How does a small protein grip a surface where aromatic rings lie among charges of both signs? The rings invite a nonpolar cover, but a charge hidden from water needs a partner. That was the problem posed by this site on a crystallin from Actinomycetes. All structures and binding outcomes here were computed, and none was measured in the laboratory.

The target sequence: MTGRRAATTLWRPTGPTELALVRELDWRAWPPRLPEQPIFYPVLNEDYAVRIARDWNVKHDGAGYVTRFDVDTEFLSRYPVRQAGGRTILELWVPAEELDEFNAHIVGEIQVVHEFP

The starting binder, a nanobody: QLQLVESGGGLVQAGGSMRLSCAASGTIDYYVVGWHRQAPGKQRELVAKIFGDYPAYDDSVKGRFTISRDNTKNTVYLQMNSLKVEDTAVYYCAAHPPGNGMSSSIKYYWGQGTQVTVSS

Co-folded model of the target and the binder:
Amino acid sequence: MTGRRAATTLWRPTGPTELALVRELDWRAWPPRLPEQPIFYPVLNEDYAVRIARDWNVKHDGAGYVTRFDVDTEFLSRYPVRQAGGRTILELWVPAEELDEFNAHIVGEIQVVHEFP
Amino acid sequence: QLQLVESGGGLVQAGGSMRLSCAASGTIDYYVVGWHRQAPGKQRELVAKIFGDYPAYDDSVKGRFTISRDNTKNTVYLQMNSLKVEDTAVYYCAAHPPGNGMSSSIKYYWGQGTQVTVSS
């Protein structure tokens, strides 16, 4: 049996509420978006995620976290990388209705790599 | 509560240009502000967004649409050039936190929409 050969590392800044739901999903999936949230935004640069978690999530959610997870590289080819600023401000736009399929291609577990009180 | 009001929509011939405005009732410094569109029978899709000075575009509009912001007026603009019939849709302005998740407070603020109709 051949396993998946290539994975792409993604990051996501988040707050305590979403992180609690990720824990309830055994660190294997992102929870569904709320009805008014049409896009799930993973990012391709750790420093970008750190900036959002530290500067936004702490202020508005009371704490911020940066998560890291791997996704099958071939699957990710359906999502163009979007440059949202300088060369290192890179993100994907995953439609909310595609999140279940996206989750099925996460390799391993979602890990917390930074915490901001 | 942040309120968003779109303006500038209307009827335009293919190849033409149009500028949409999204006026916010307060500061937008800490929000991603974007333009979404919904054509009849289709799902709403993100076409452009801006956070700080950093715009991003869907491939279908890249090179034709330009998003910009004026923080002194709390307003975001969408300049649409080389319009195609396929650009016909209701255009909605939205604001949300960067890297948003399932925050305990709902941070997506939506405008009422403005119709853009591109005739051949």

Numbering runs sequentially along each chain, without an antibody scheme. Each design was compared with the best so far, which I will call the working design, and substitutions were carried forward only where I say so.

## Design 1: Y54T and D58V

The Y54T, D58V variant was predicted to be a weaker binder than the start. In the binder's CDR2 loop, Tyr54 had rested on the target's Ala84 to Gly86, and Asp58 had formed a salt bridge with target Arg82. The variant gave up both ring and charge, and could not be placed reliably. Either loss may have mattered.

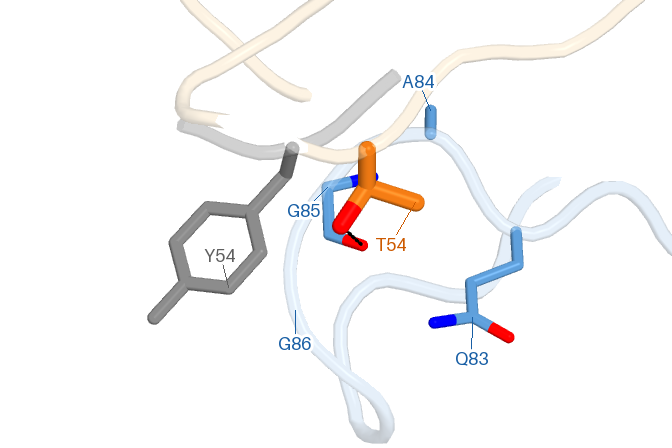
Y54T beside target Gln83 to Gly86, with the old side chain gray, the new one orange and target residues blue. Each close-up shows one of several predicted models, with close polar atoms joined by dashes; some don't hold up in repeat predictions, and the text doesn't count them.

## Design 2: P97Y, P98R and I106W

When P97Y, P98R and I106W were introduced, predicted binding weakened. Both CDR3 prolines had lain against target Trp56, Pro98 also reaching Ile52, while binder Ile106 grazed target Leu34. No dependable arrangement emerged, perhaps because the bulkier residues reshaped the loop.

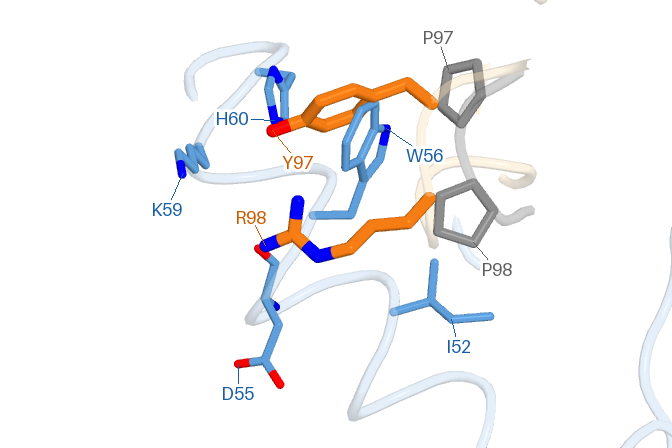
P98R and P97Y, overlaid on the earlier pose, near target Ile52, Trp56 and His60.

## Design 3: Y30D and G52D

Y30D and G52D yielded a tighter predicted binder, which became the working design. Binder Tyr30 had only brushed target Trp56 and Lys59, whereas Asp30 made a backbone hydrogen bond to the first and a salt bridge with the second. Binder Gly52 had lacked a steady partner, but Asp52 paired with target Arg51. Matching these positive charges probably helped, though I cannot divide the credit.

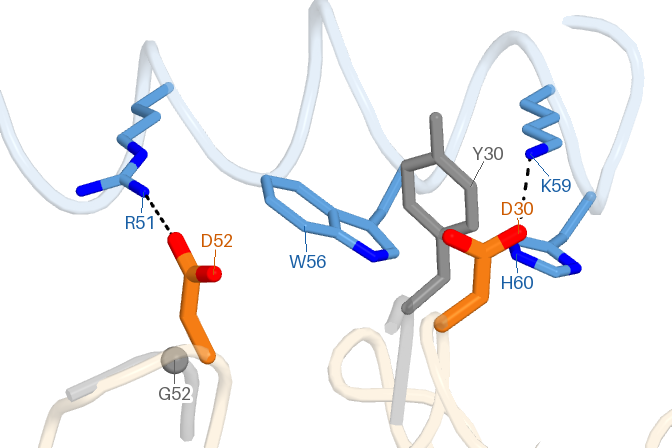
Y30D and G52D with target Arg51, Trp56, Lys59 and His60.

## Design 4: G101A and M102Y

The G101A and M102Y changes seemed to do nothing for predicted binding. Binder position 101 traded a backbone hydrogen bond to target Gln37 for contact with Trp56. Binder Tyr102 covered methionine's patch around target Leu21, Pro31 and Leu34, adding a hydrogen bond to the Pro32 backbone. Binder Asp52 lost its salt bridge, so gains and losses may have cancelled.

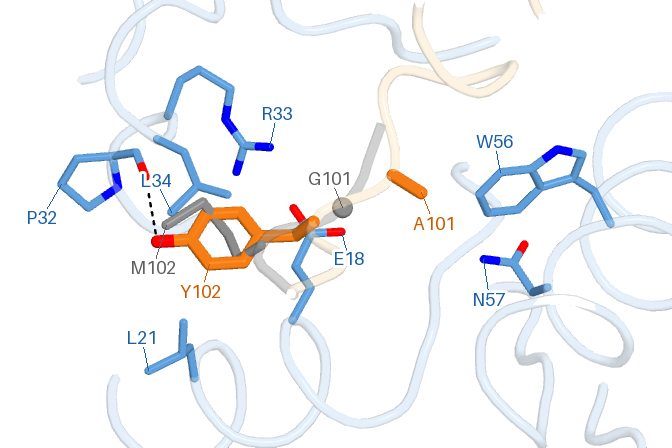
M102Y and G101A among target Leu21, Pro32, Leu34 and Trp56.

## Design 5: S103F and Y108V

The S103F, Y108V variant showed reduced predicted binding. Binder Ser103 had skimmed target Asp61, while Phe103 moved onto the patch used by binder Met102, which lost target Pro31. Binder Val108 kept tyrosine's contact with target Glu36 but not Gln37. Crowding at one position or lost coverage at the other could explain the decline.

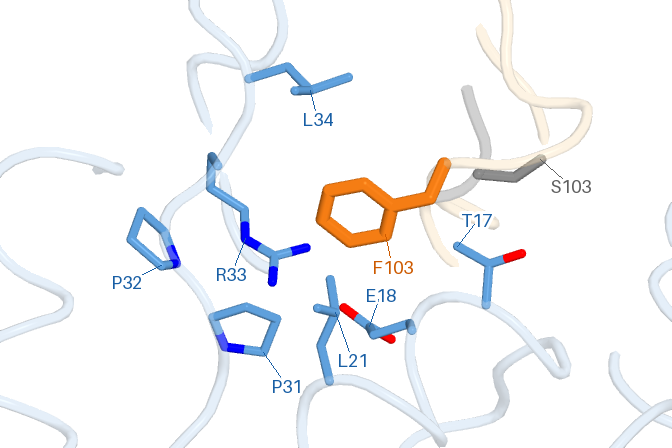
S103F against target Thr17, Glu18, Leu21, Pro31 and Leu34.

## Design 6: Y54K, D58G and G99K

The Y54K, D58G, G99K variant was a much weaker predicted binder than the working design, with no trustworthy placement. It removed the binder's ring at target Gly85 and its salt bridge to Arg82. Binder Gly99 had lain near target Arg12, where a lysine might be repelled.

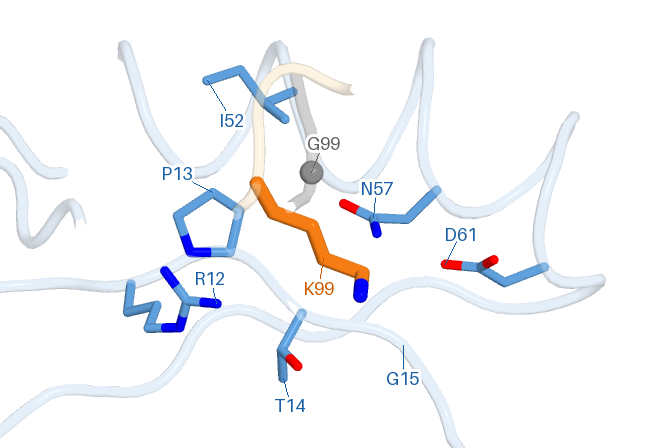
G99K near target Arg12, Pro13 and Ile52.

## Design 7: K49Y and S103M

With K49Y and S103M introduced, computed binding weakened sharply. Binder Lys49 had lain against target Tyr41 and Trp93 while pairing with Glu91, and binder Ser103 had hardly touched target Asp61. The new geometry was uncertain, but I suspect the lysine substitution: its carbon chain suited the rings, and tyrosine could not replace its charge.

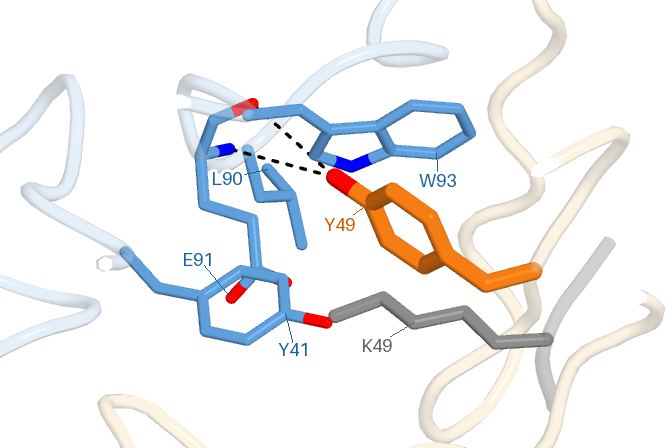
K49Y beside target Tyr41, Glu91 and Trp93.

## Design 8: D52I, A56V and P98R

D52I, A56V and P98R yielded a looser binder in the prediction. Binder Val56 added target Arg82 to alanine's contacts with Ala84 and Trp93. However, neither Ile52 nor Arg98 of the binder found a steady partner, where their predecessors had engaged target Arg51 and Trp56. Binder Asp30 also lost its salt bridge, and these losses apparently outweighed the gains.

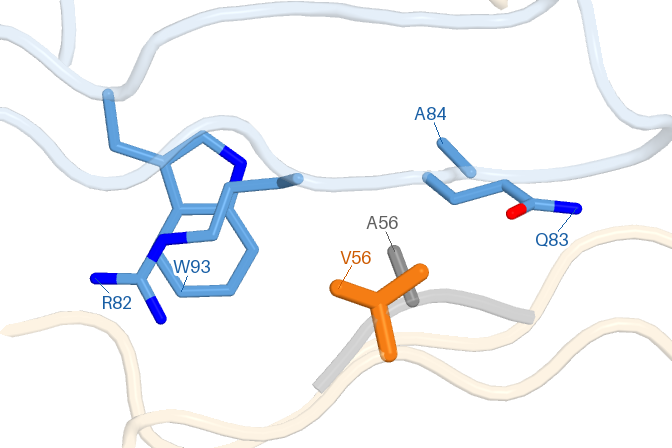
A56V with target Arg82, Ala84 and Trp93.

## Design 9: K49L and Y108R

The K49L and Y108R changes seemed to hurt predicted binding badly, leaving no convincing complex. Leucine preserved nonpolar bulk at binder position 49 but could not pair with target Glu91. Binder Tyr108 had rested on target Glu36 and Gln37, and offering that glutamate an arginine did not rescue the design.

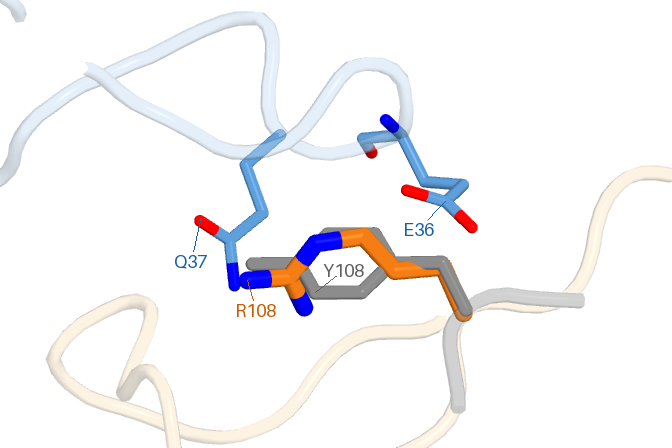
Y108R beside target Glu36 and Gln37.

## Design 10: M102N and S103K

The M102N, S103K variant showed essentially unchanged predicted binding. Binder Asn102 only brushed the target region that methionine had covered. Binder Lys103, replacing a serine near target Asp61, leaned on Leu21. Either the lysine compensated, or methionine contributed less than its broad contact suggested.

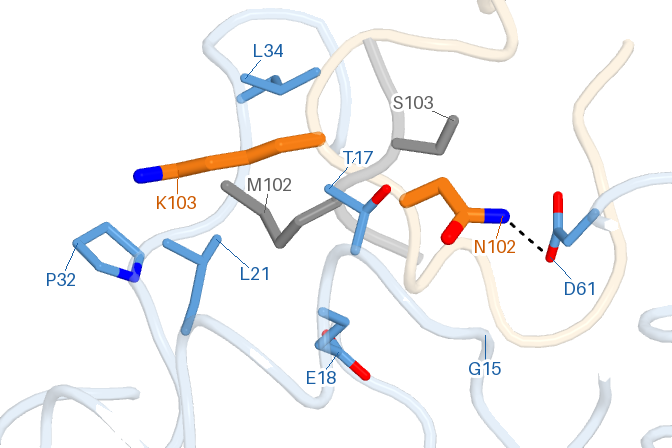
M102N and S103K near target Glu18, Leu21, Leu34 and Asp61.

## Design 11: P97L and I106N

The P97L, I106N variant was a far stronger predicted binder and became the working design. Neither old residue had retained a steady target contact. Now binder Leu97 lay against target His60, and binder Asn106 made a backbone hydrogen bond to target Gln37 and a hydrogen bond to Asp61. Binder Phe51 also gained target Tyr48 and Ile52. Putting idle positions to work plausibly helped, although neither substitution was tested alone.

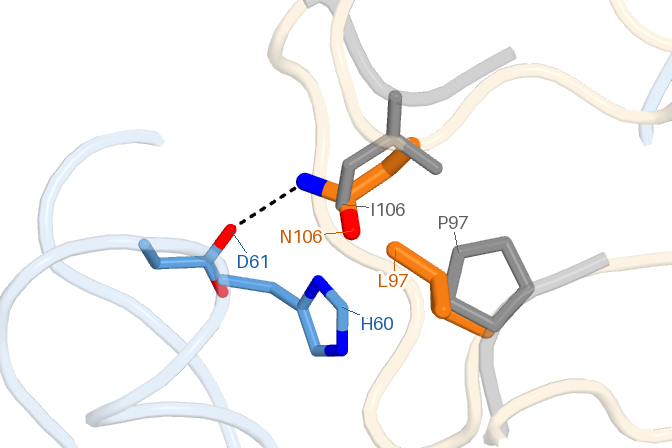
I106N and P97L with target His60 and Asp61.

## Design 12: D30N, G99L and M102Y

When D30N, G99L and M102Y were introduced, modelled binding weakened. Binder Leu99 exchanged glycine's backbone hydrogen bond to target Asn57 for one to Arg12 and nestled among Tyr41, Tyr48 and Ile52. Binder Tyr102 again bonded to the target's Pro32 backbone. But neutral Asn30 lost the salt bridge to target Lys59, and binder Phe51 left target Tyr48 and Ile52. The added packing apparently could not repay those losses.

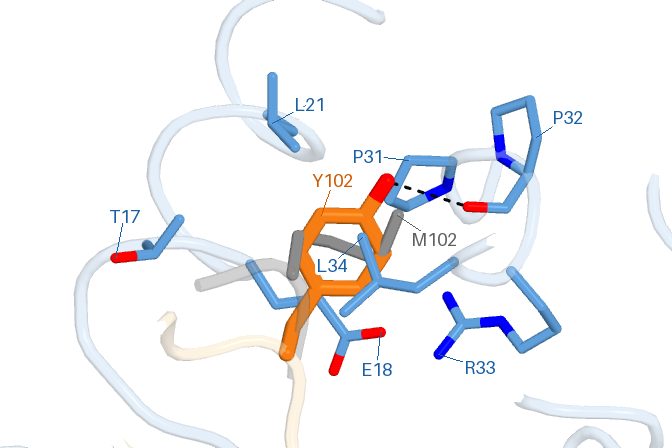
M102Y against target Glu18, Leu21 and Pro31 to Leu34.

## Design 13: L97H and S103K

L97H and S103K yielded a looser predicted binder. Binder His97 kept leucine's contact with target His60 and added a hydrogen bond. Binder Lys103 stayed on target Thr17 while reaching Asp61 and the His60 backbone. Meanwhile binder Asp30 lost its hold on that histidine, so the new bonds may have displaced better ones.

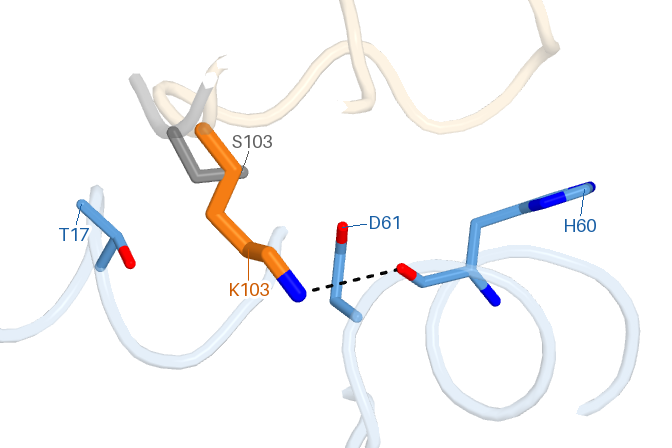
S103K with target Thr17, His60 and Asp61.

## Design 14: K49Y and F51I

The K49Y and F51I changes seemed to hurt greatly in the prediction. The binder again surrendered its salt bridge to target Glu91, this time along with the Phe51 ring that had covered target Tyr48, Ile52 and Trp56. Without a reliable structure, I cannot say where the replacements sat.

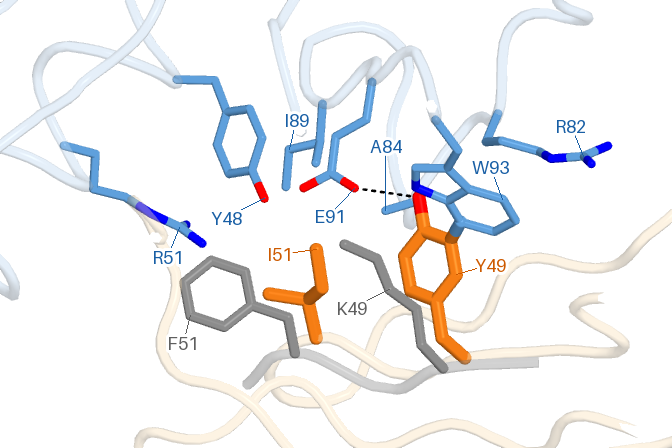
K49Y and F51I near target Tyr48, Glu91 and Trp93.

## Design 15: K49F and G99Y

The K49F, G99Y variant showed greatly reduced predicted binding and no credible fit. Phenylalanine offered target Glu91 no charge, and tyrosine added bulk where the binder's glycine had made a backbone hydrogen bond to target Asn57. Every design replacing binder Lys49 had now fared very poorly, which implicated that residue, though a second substitution always came along.

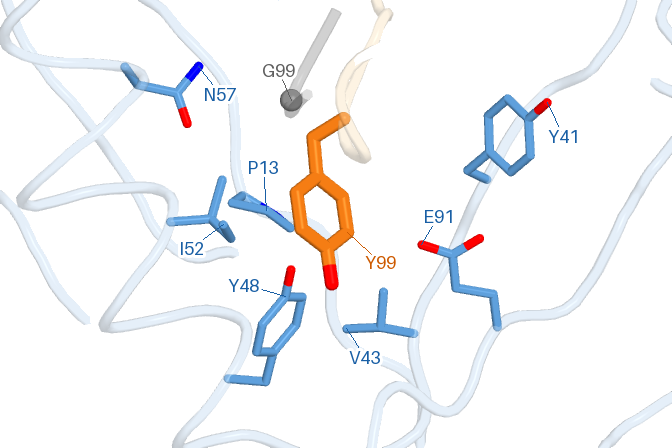
G99Y among target Tyr41, Tyr48, Ile52 and Asn57.

## Design 16: P98D, G99L and Y108N

The P98D, G99L, Y108N variant was predicted to be a far weaker binder. Binder Asp98 abandoned proline's seat on target Ile52 and Trp56, a surface probably ill suited to charge. Binder Leu99 lost the bond to target Asn57 and made only glancing contacts, while binder Asn108 kept target Glu36 and Gln37 but lost Pro38.

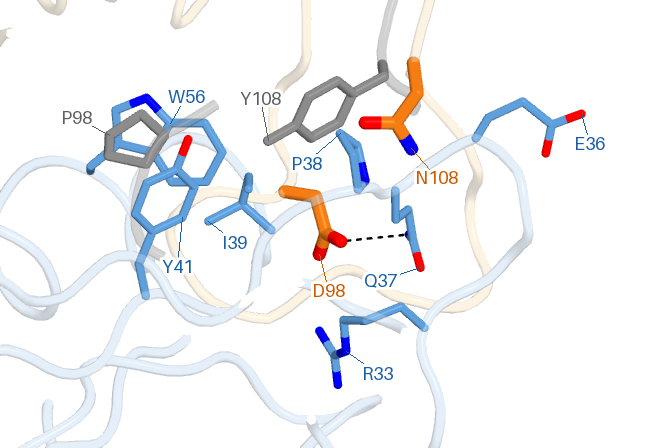
Y108N and P98D near target Glu36, Gln37, Pro38 and Trp56.

## Design 17: Y54L, P55N and N106A

With Y54L, P55N and N106A introduced, predicted binding improved, and this became the working design. Binder Leu54 kept target Ala84 and Ile89, left Gly85 and reached Tyr48 and Arg51. Binder Asn55 formed a backbone-to-backbone hydrogen bond with target Ala84, which proline, lacking an amide hydrogen, had merely grazed. Binder Asp53 also paired with target Arg51. These CDR2 gains presumably outweighed binder position 106 losing its hydrogen bonds to target Gln37 and Asp61.

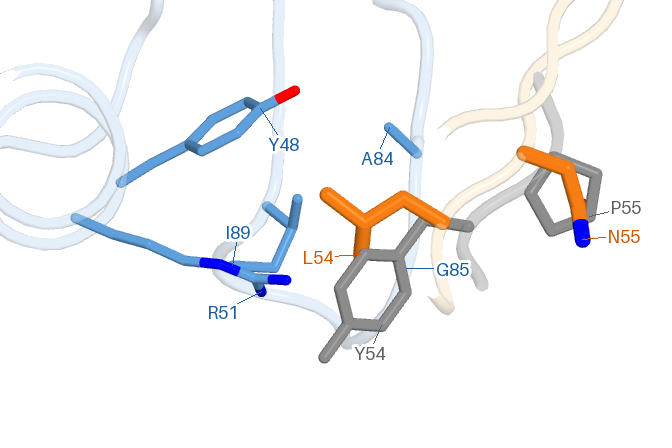
Y54L and P55N with target Tyr48, Arg51, Ala84 and Ile89.

## Design 18: A56Q, N100V and S105Y

A56Q, N100V and S105Y yielded a much looser predicted binder whose position remained unresolved. Binder Asn100 had hydrogen bonded to target Arg12, Gln37 and Ile39, and valine's side chain can make no such bonds. Binder Ala56 had fitted against target Ala84, and binder Ser105 against target His60 and Asp61, so larger residues may have crowded both spots.

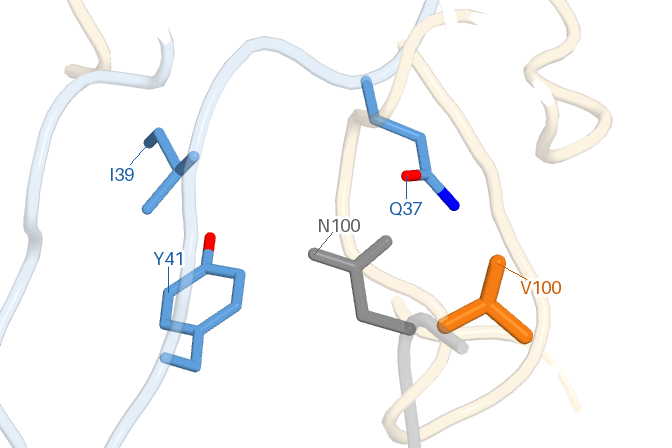
N100V, overlaid on the earlier pose, near target Gln37, Ile39 and Tyr41.

## Design 19: Y57K and L97Y

The Y57K and L97Y changes seemed to hurt predicted binding. Binder Lys57 replaced tyrosine's faint contacts with a backbone hydrogen bond to target Gln83, and binder Tyr97 covered target Trp56 as well as His60. Those gains do not explain the decline. The cost may have fallen elsewhere, since binder Asp30, Asp53 and Leu54 lost side-chain contacts with target Trp56, Arg51 and Tyr48, respectively.

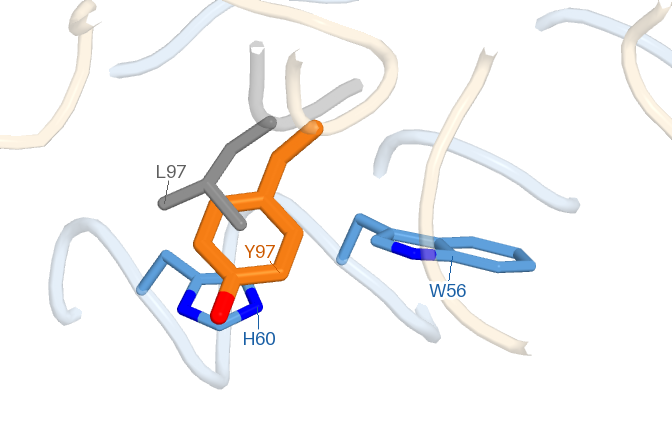
L97Y beside target Trp56 and His60.

## What the predictions favored

Design 17 was the best overall, with far stronger predicted binding than the start. It carried Y30D, G52D, Y54L, P55N, P97L and I106A.

Its sequence: QLQLVESGGGLVQAGGSMRLSCAASGTIDDYVVGWHRQAPGKQRELVAKIFDDLNAYDDSVKGRFTISRDNTKNTVYLQMNSLKVEDTAVYYCAAHLPGNGMSSSAKYYWGQGTQVTVSS

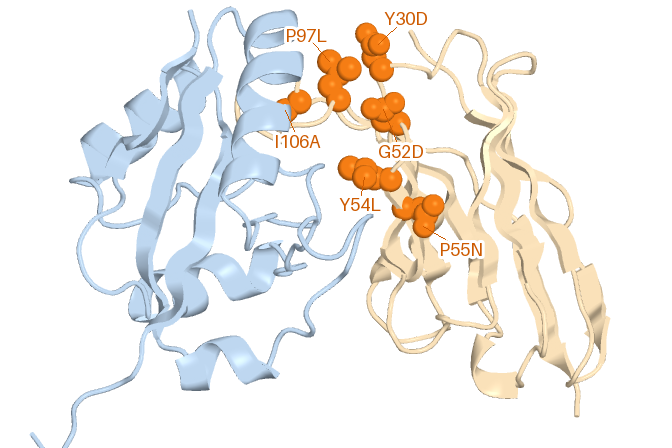
The final complex, with the target pale blue, the binder pale orange and side chains that differ from the start as orange spheres.

So what did this target want? The predictions favored matched charges: the binder's Lys49 beside target Glu91 and its neighboring rings, with aspartates at binder position 30 for target Lys59, at 52 and 53 for Arg51, and at 58 for Arg82.

They also favored moderate nonpolar side chains, with binder Leu54 against target Tyr48 and Ile89, Leu97 against His60, and Pro98 joining the binder's Phe51 ring on Trp56. Binder Asn55, Asn100 and Ser105 supplied hydrogen bonds, and Tyr108 covered target Glu36 to Pro38. Binder position 102 appeared tolerant, and position 106 could be small.

Because substitutions always came in groups, these assignments remain inferences. The predictions argued against replacing the binder's Lys49, removing its paired aspartates, putting charge at 98 or enlarging Gly99, and against adding contacts at the expense of those already in place.